# Fitting a helix to an arginine-ringed site on an ArsR/SmtB regulator

A protein surface that mixes small nonpolar patches with charged side chains poses a double problem: a partner must cover the former without leaving the latter buried and unpaired. The site studied here, on an ArsR/SmtB family metalloregulatory transcription factor from Glutamicibacter, was of this kind, with alanine, leucine, proline and tyrosine set among serines and bordered by arginines.

Target sequence: MSTLAPVSHAATLARIGHALSDATRVGILLALREKPAFPSDLADELNVSRQVMSNQLACLRGCGLVEAEPEGRRSRYRIGNEHLAAALDELAKVALHPSKDCCEGPACTC

Starting minibinder, 65 residues: SVEELKKKKKNPEEFVDYLMEKAKKQKSKKGIFIYFILETLKDFLVDDDEEYVLKELIKEYEKLQ

This is the structural model for those sequences.
Amino acid sequence: MSTLAPVSHAATLARIGHALSDATRVGILLALREKPAFPSDLADELNVSRQVMSNQLACLRGCGLVEAEPEGRRSRYRIGNEHLAAALDELAKVALHPSKDCCEGPACTC
Amino acid sequence: SVEELKKKKKNPEEFVDYLMEKAKKQKSKKGIFIYFILETLKDFLVDDDEEYVLKELIKEYEKLQ
């Protein structure tokens, strides 16, 4: 009997899925995929409040999806894993054609 | 104390550093999240938004009590 495969793969995918369930977090991840950035620049680019940005970056930091690199008195944020960056590129190519009745409301059981 | 809090309010940069150390010492999920919040607030100080940052620092201070 082989040792169990690391549960971390499934847990990792679940964490990524959770992060991607919020449009603001998706916007942050896509912006950081393009280039590392400071929180104030991200807030301006995405047109979100500083409170929203600080909360979302803290979430992404805590989940391990982004890292902060000190730069003087500020920290520049970046995607924490090159494979995540590549996966975001591939996910951005996906085109979905969901059923209007199924996937747009609480009735969606998928 | 009240006197220490008043002193920290006069120097937001020092206040952020103080709170980051306090959050780090808690070694808890809550403390880690607060630490990350404070990390981003340092960037907002560079934009000269001291009043907003000070308000948020007080909120985070209260969470650490």
């Amino acid at each position: 009997m082989s040792t169990l495969a690391p549960v971390s793969h499934a847990a990792t995918l679940a964490r990524i899925g959770h992060a991607l369930s919020d449009a603001t977090r998706v916007g942050i991840l896509l912006a950081l995929r393009e280039k590392p950035a400071f929180p104030s620049d991200l807030a301006d680019e995405l047109n979100v409040s500083r409170q929203v940005m600080s909360n979302q970056l803290a979430c992404l930091r805590g989940c391990g999806l982004v890292e902060a690199e000190p730069e003087g008195r500020r920290s520049r944020y970046r995607i924490g894993n090159e494979h995540l960056a590549a996966a975001l590129d591939e996910l951005a190519k996906v085109a979905l054609h969901p059923s209007k009745d199924c996937c747009e409301g609480p009735a969606c059981t998928c | 104390s009240v006197e220490e809090l008043k002193k920290k309010k006069k120097n937001p940069e020092e206040f952020v550093d103080y709170l980051m150390e306090k959050a780090k010492k808690q070694k808890s999920k809550k403390g880690i999240f607060i630490y990350f919040i404070l990390e981003t607030l340092k960037d907002f100080l560079v934009d000269d938004d001291e009043e907003y940052v000070l308000k948020e620092l007080i909120k985070e201070y209260e969470k650490l009590q």

The binder laid its third helix across the site. Early in that helix, F33, F36 and I37 gathered around target A58. In the middle, binder E39 and T40 met target Y77, and farther along, binder D43 and F44 covered target P39 and S40. The second and fourth helices touched the edges.

All structures and outcomes described here were computed predictions, and none was measured in a laboratory. Each candidate carried one substitution and was compared with the running best, initially the starting design.

## The aromatic patch around target A58

If F33Q was made, the binder was predicted to bind the target worse. Binder F33 had rested against target A58, which the glutamine only grazed. Hydrogen bonds also shifted, with target Y77 losing binder E39 as a partner and gaining binder T40. A polar amide was probably a poorer cover than a phenyl ring for the alanine's methyl group.

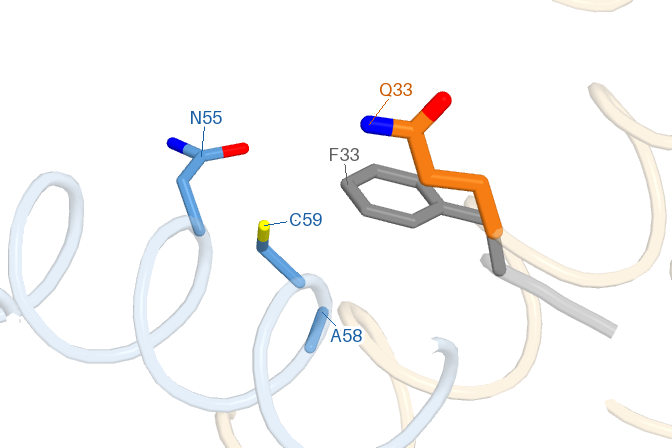
F33Q beside target N55, A58 and C59, with the old side chain in gray, the new one in orange and target residues in blue. Here and below, any dashes link polar atoms that lie close in one sampled model; the text counts only contacts that most of the models share.

F36D made predicted binding weaker. The binder's ring had lain across target A58, R61 and G62, and with aspartate the binder could not be placed reliably. Although an acid might pair with the arginine, it would offer little cover for an alanine or for the backbone exposed at a glycine, which may explain the loss.

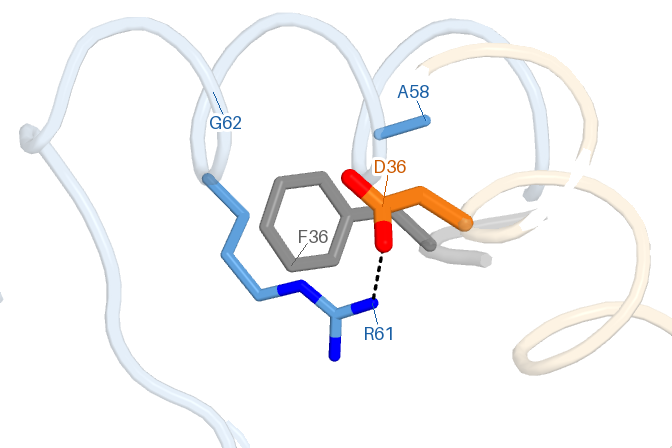
F36D with target A58, R61 and G62.

## The arginine rim

Once E13G was introduced, the modelled binder held the target more loosely. Binder E13, on the second helix, had lain against target R73 and formed a salt bridge with it. The glycine variant had no dependable position on the target. Glycine removes both charge and contact surface and can also loosen a helix, so several causes were possible.

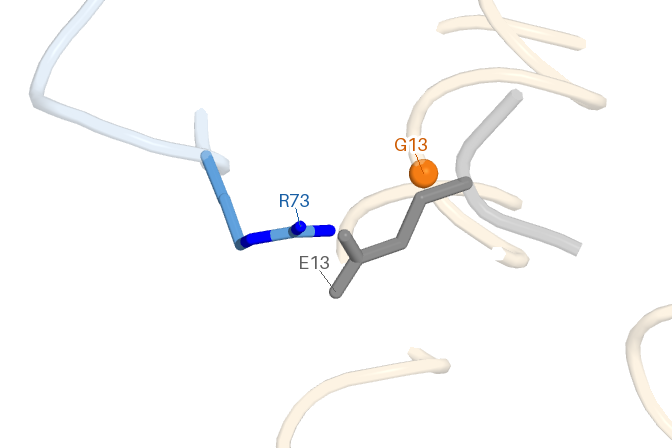
E13G with target R73.

E39L was expected to weaken the complex greatly. Binder E39 had formed a salt bridge with target R61, hydrogen-bonded to target Y77, and nestled against that tyrosine and target A68. No trustworthy arrangement emerged for the variant. Leucine is similar in bulk but can make neither polar interaction, suggesting that the carboxylate was what mattered.

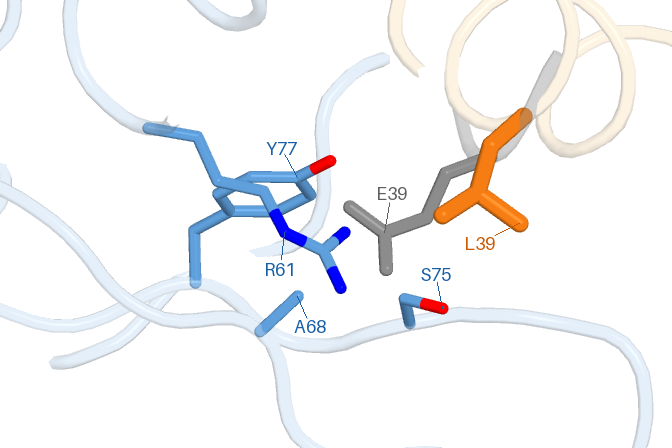
E39L among target R61, A68, S75 and Y77.

There was reason to expect that K42Y made binding much weaker. Binder K42 had only brushed target R73, yet tyrosine left the binding geometry uncertain. So light a contact did not explain so large a loss.

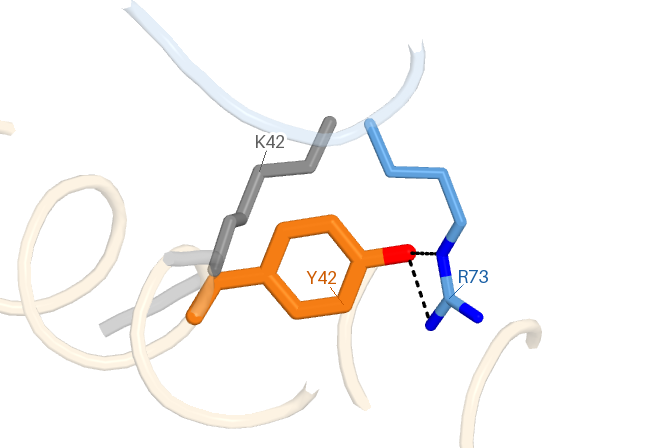
K42Y with target R73.

## The center of the third helix and its flanks

Under T40A, the computed affinity moved upward. Binder T40 had sat among target P39, S54, L57 and Y77. Alanine stayed against target S54 and L57, and its backbone hydrogen-bonded to target Y77. Binder L41 now reached target S54, while binder I37 let go of target S54 and N55. Removing a branched, partly polar side chain may have let the helix settle more comfortably. T40A was carried forward in the new running best.

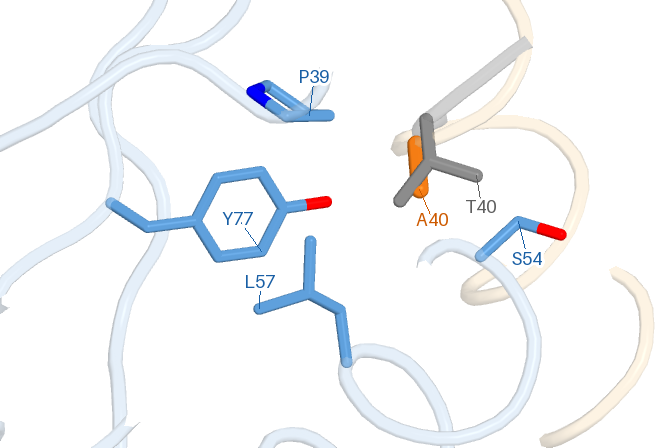
T40A among target P39, S54, L57 and Y77.

If K42D was added, the binder was predicted to bind far worse. In the running best, binder K42 lay against target R73. An acid might seem a natural partner for that arginine, but the variant found no well-defined position. Aspartate is short and a poor helix former, and either trait could have outweighed its charge.

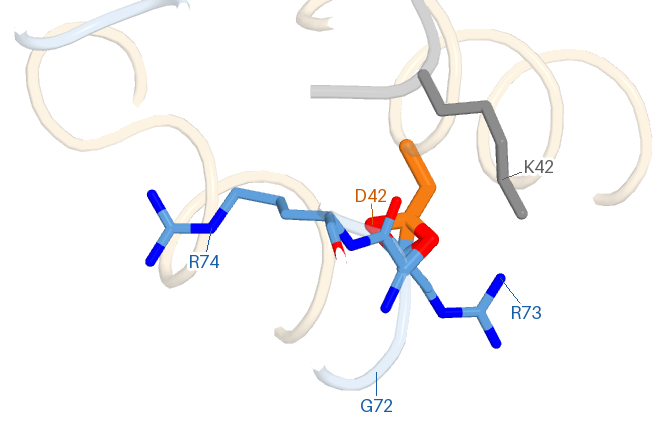
K42D near target G72, R73 and R74.

V46W made modelled binding much weaker. Binder V46 had leaned on target R74, the salt-bridge partner of binder D43. The variant's placement was unresolved, so crowding remained an inference: tryptophan can stack on arginine, but there may have been no room for it here.

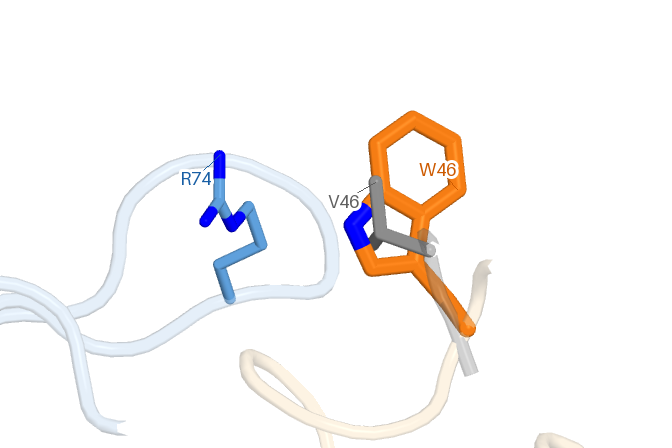
V46W with target R74, the variant laid onto the earlier design's pose.

Once I37E was in place, the binder was predicted to hold the target about as before. Glutamate preserved the isoleucine's contact with target A58 and added a hydrogen bond to target N55, while binder L41 lost touch with target S54. Gain and loss may have cancelled, and the running best kept isoleucine.

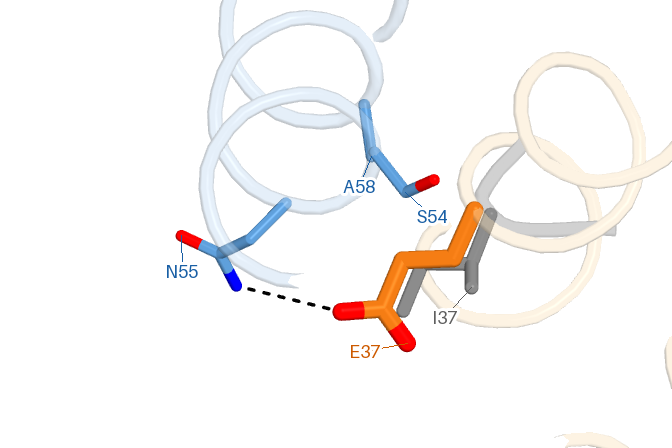
I37E beside target S54, N55 and A58.

## The surface around target P39 and R50

F44R was expected to weaken the complex severely. Binder F44 had covered target P39, S40 and R50, whereas the arginine variant could not be positioned with confidence. Proline and the long stem of arginine both suit an aromatic neighbor. The substitution removed that ring and presumably brought a like charge near target R50.

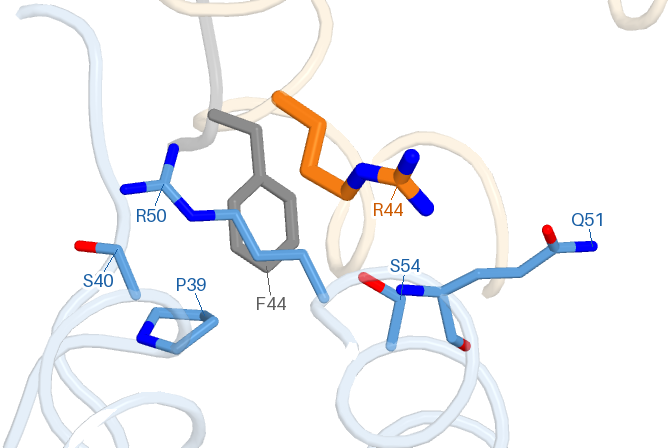
F44R among target P39, S40, R50, Q51 and S54.

There was reason to expect weaker binding from F44N. Asparagine gave up the ring's contacts with target P39 and S40 and scarcely reached target R50. Binder D43 gained packing against target R74, but this apparently did not make up for the uncovered surface.

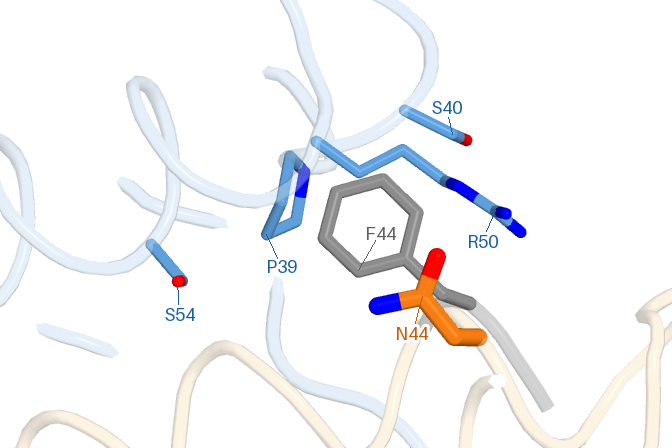
F44N with target P39, S40, R50 and S54.

Under E56K, the predicted affinity moved downward. This position on the binder's fourth helix made only glancing contact with target Q51, before and after, so the contacts offered no explanation. Reversing a negative charge near an arginine-rich surface may have carried a longer-range cost.

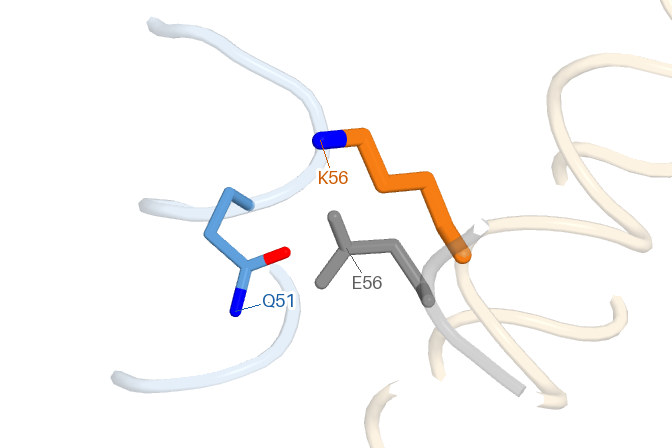
E56K with target Q51.

If F44V was made, the binder was expected to bind less well. Valine still touched target R50 but no longer target P39 or S40, although binder D43 packed more closely against target S40 and R74. Nonpolar character alone seemed insufficient. Taken together, the arginine, asparagine and valine variants pointed to a need for the ring's reach and flat face.

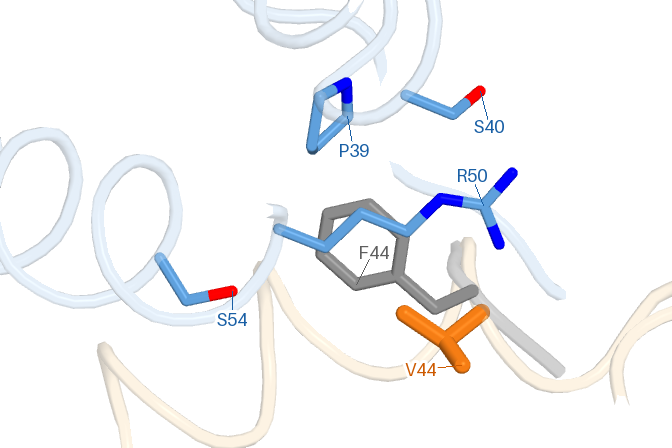
F44V with target P39, S40, R50 and S54.

A40F made computed binding far weaker. Binder A40 had fitted against target S54 and L57, its backbone bonded to target Y77, and phenylalanine yielded no credible docked arrangement. Alanine, threonine and phenylalanine thus fared progressively worse with size, as would be expected where a helix passes close to the target.

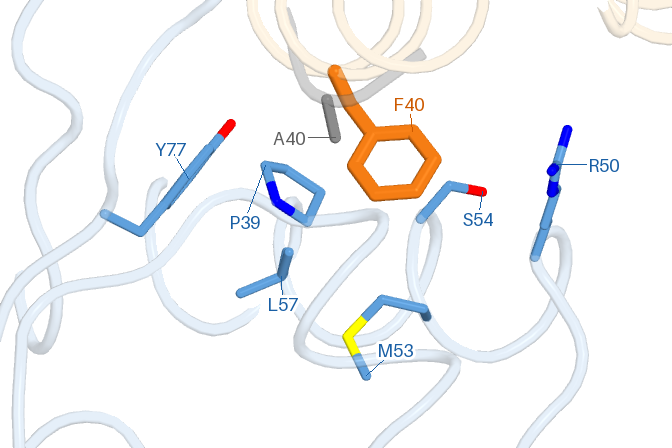
A40F among target P39, R50, M53, S54, L57 and Y77.

## The polar contacts at target S40, R73 and R74

Once K42L was introduced, the modelled binder held the target much more loosely. Binder K42 had rested on target R73, and with leucine the complex was poorly defined. Because leucine favors helices, helix propensity could not account for all the losses at this position. Tyrosine, aspartate and leucine all lack lysine's flexible, positively charged arm, though the contacts did not show why it mattered so much.

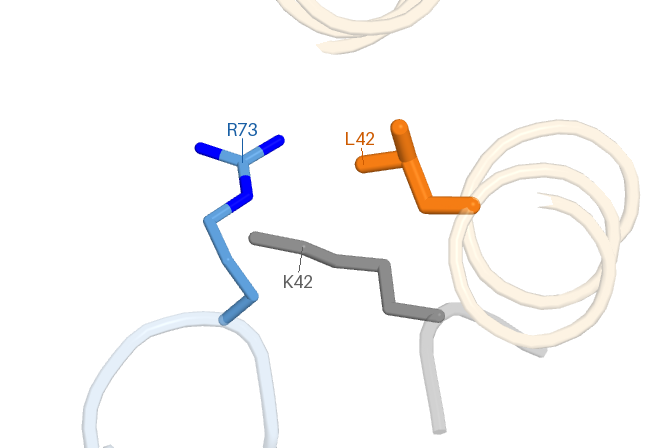
K42L with target R73, the variant laid onto the earlier design's pose.

D43E was expected to weaken the complex sharply. Binder D43 had touched target P39, hydrogen-bonded to the backbone and side chain of target S40, and formed a salt bridge with target R74. Glutamate kept the hydrogen bonds and spread against target F38, P39, S40 and R74, but the salt bridge disappeared, and binder I37 lost contact with target A58. The extra methylene probably put the charge out of register, a cost that broader contact did not repay.

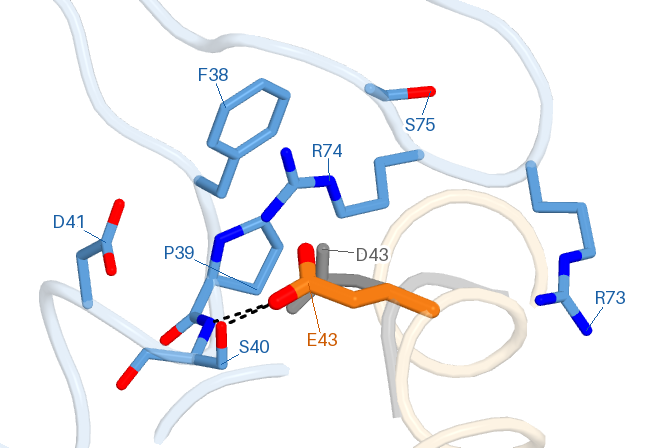
D43E among target F38, P39, S40, D41, R73, R74 and S75.

There was reason to expect far weaker binding from D43L. Leucine could reproduce neither the aspartate's hydrogen bonds to target S40 nor its salt bridge with target R74, and no reliable complex was predicted. Alongside D43E, this suggested that the position needed both a carboxylate and a short reach.

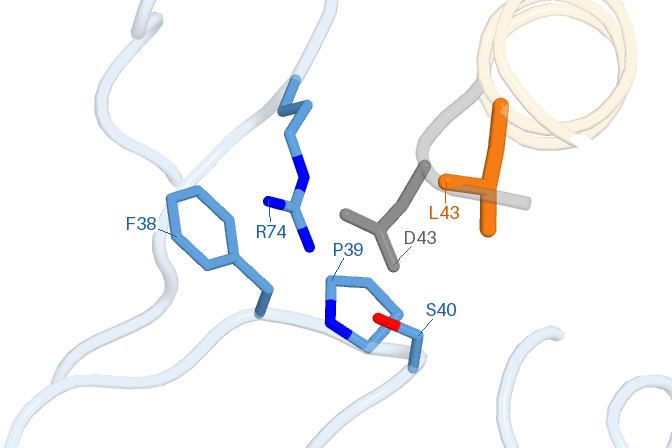
D43L with target F38, P39, S40 and R74, the variant laid onto the earlier design's pose.

Under E13M, the computed affinity fell steeply. Methionine still lay against target R73 but could not replace the glutamate's salt bridge, and binder I37 lost its contact with target A58. Since glycine had also fared worse here, the missing negative charge was the likeliest common cause.

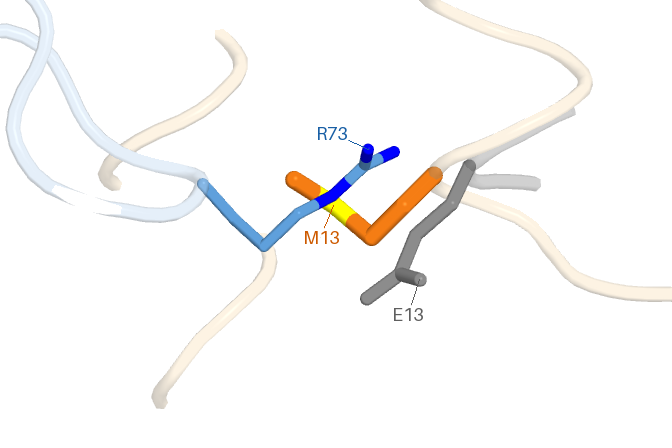
E13M with target R73.

## The fourth helix and target R50

If Y52S was made, the binder was predicted to bind the target far better. Binder Y52 had simply leaned against target R50, whereas serine hydrogen-bonded to that arginine through both backbone and side chain. Binder D43 also gained contact with target F38. The smaller residue may have opened room for the guanidinium group to reach polar partners. Y52S was retained in the running best.

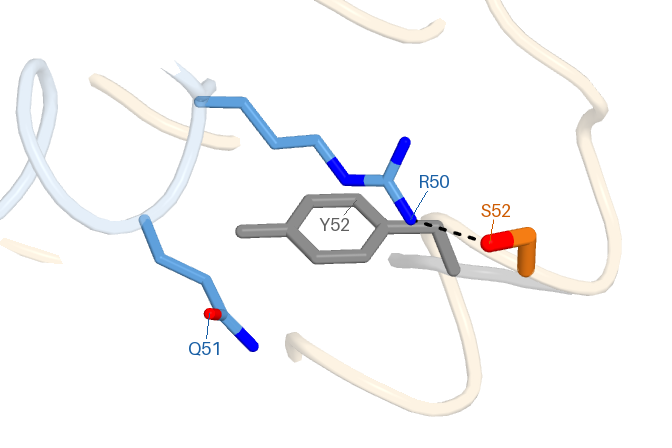
Y52S with target R50 and Q51.

## The interface as a whole

The best design overall was T40A/Y52S, which was predicted to bind far better than the starting design and had a confidently modelled interface.

Final sequence: SVEELKKKKKNPEEFVDYLMEKAKKQKSKKGIFIYFILEALKDFLVDDDEESVLKELIKEYEKLQ

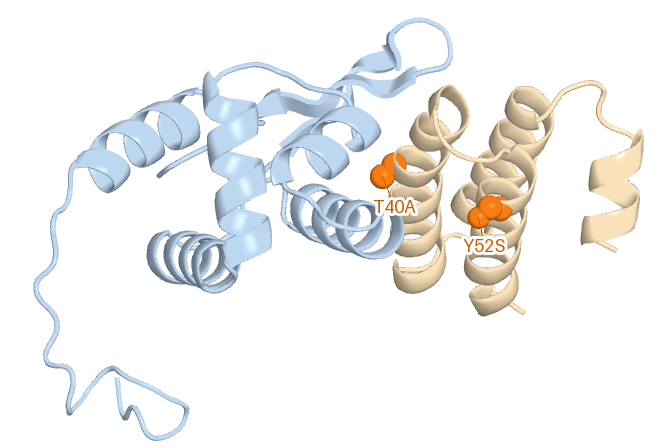
The whole final complex, with the target in pale blue, the binder in pale orange and the side chains changed by T40A/Y52S as orange spheres.

In this model, target R50 was surrounded. It hydrogen-bonded to binder S52, formed salt bridges with binder D48 and E56, and lay against binder L41, F44 and V53. At the rim, binder K42 hydrogen-bonded to the backbone of target R73, while binder E13 still touched that arginine but no longer formed a salt bridge.

The predictions favored a binder helix with a very small residue at position 40, facing target S54 and L57, and aromatic rings on either side: F33 and F36 over the patch around target A58, and F44 spanning target P39 and R50. They favored precisely placed acids, with binder E39 meeting target R61 and Y77 and binder D43 meeting target S40 and R74. Around the binder's edges, they preferred glutamate at 13 and 56, lysine at 42, compact valine at 46 and a small hydrogen-bonding residue at 52, while position 37 accepted isoleucine or glutamate.

They disfavored bulk at binder positions 40 and 46, replacement of the interface phenylalanines or of K42, and removal, reversal or lengthening of the acids where these were tried. On this target, predicted binding appeared to depend as much on a side chain's size and reach as on its chemical class.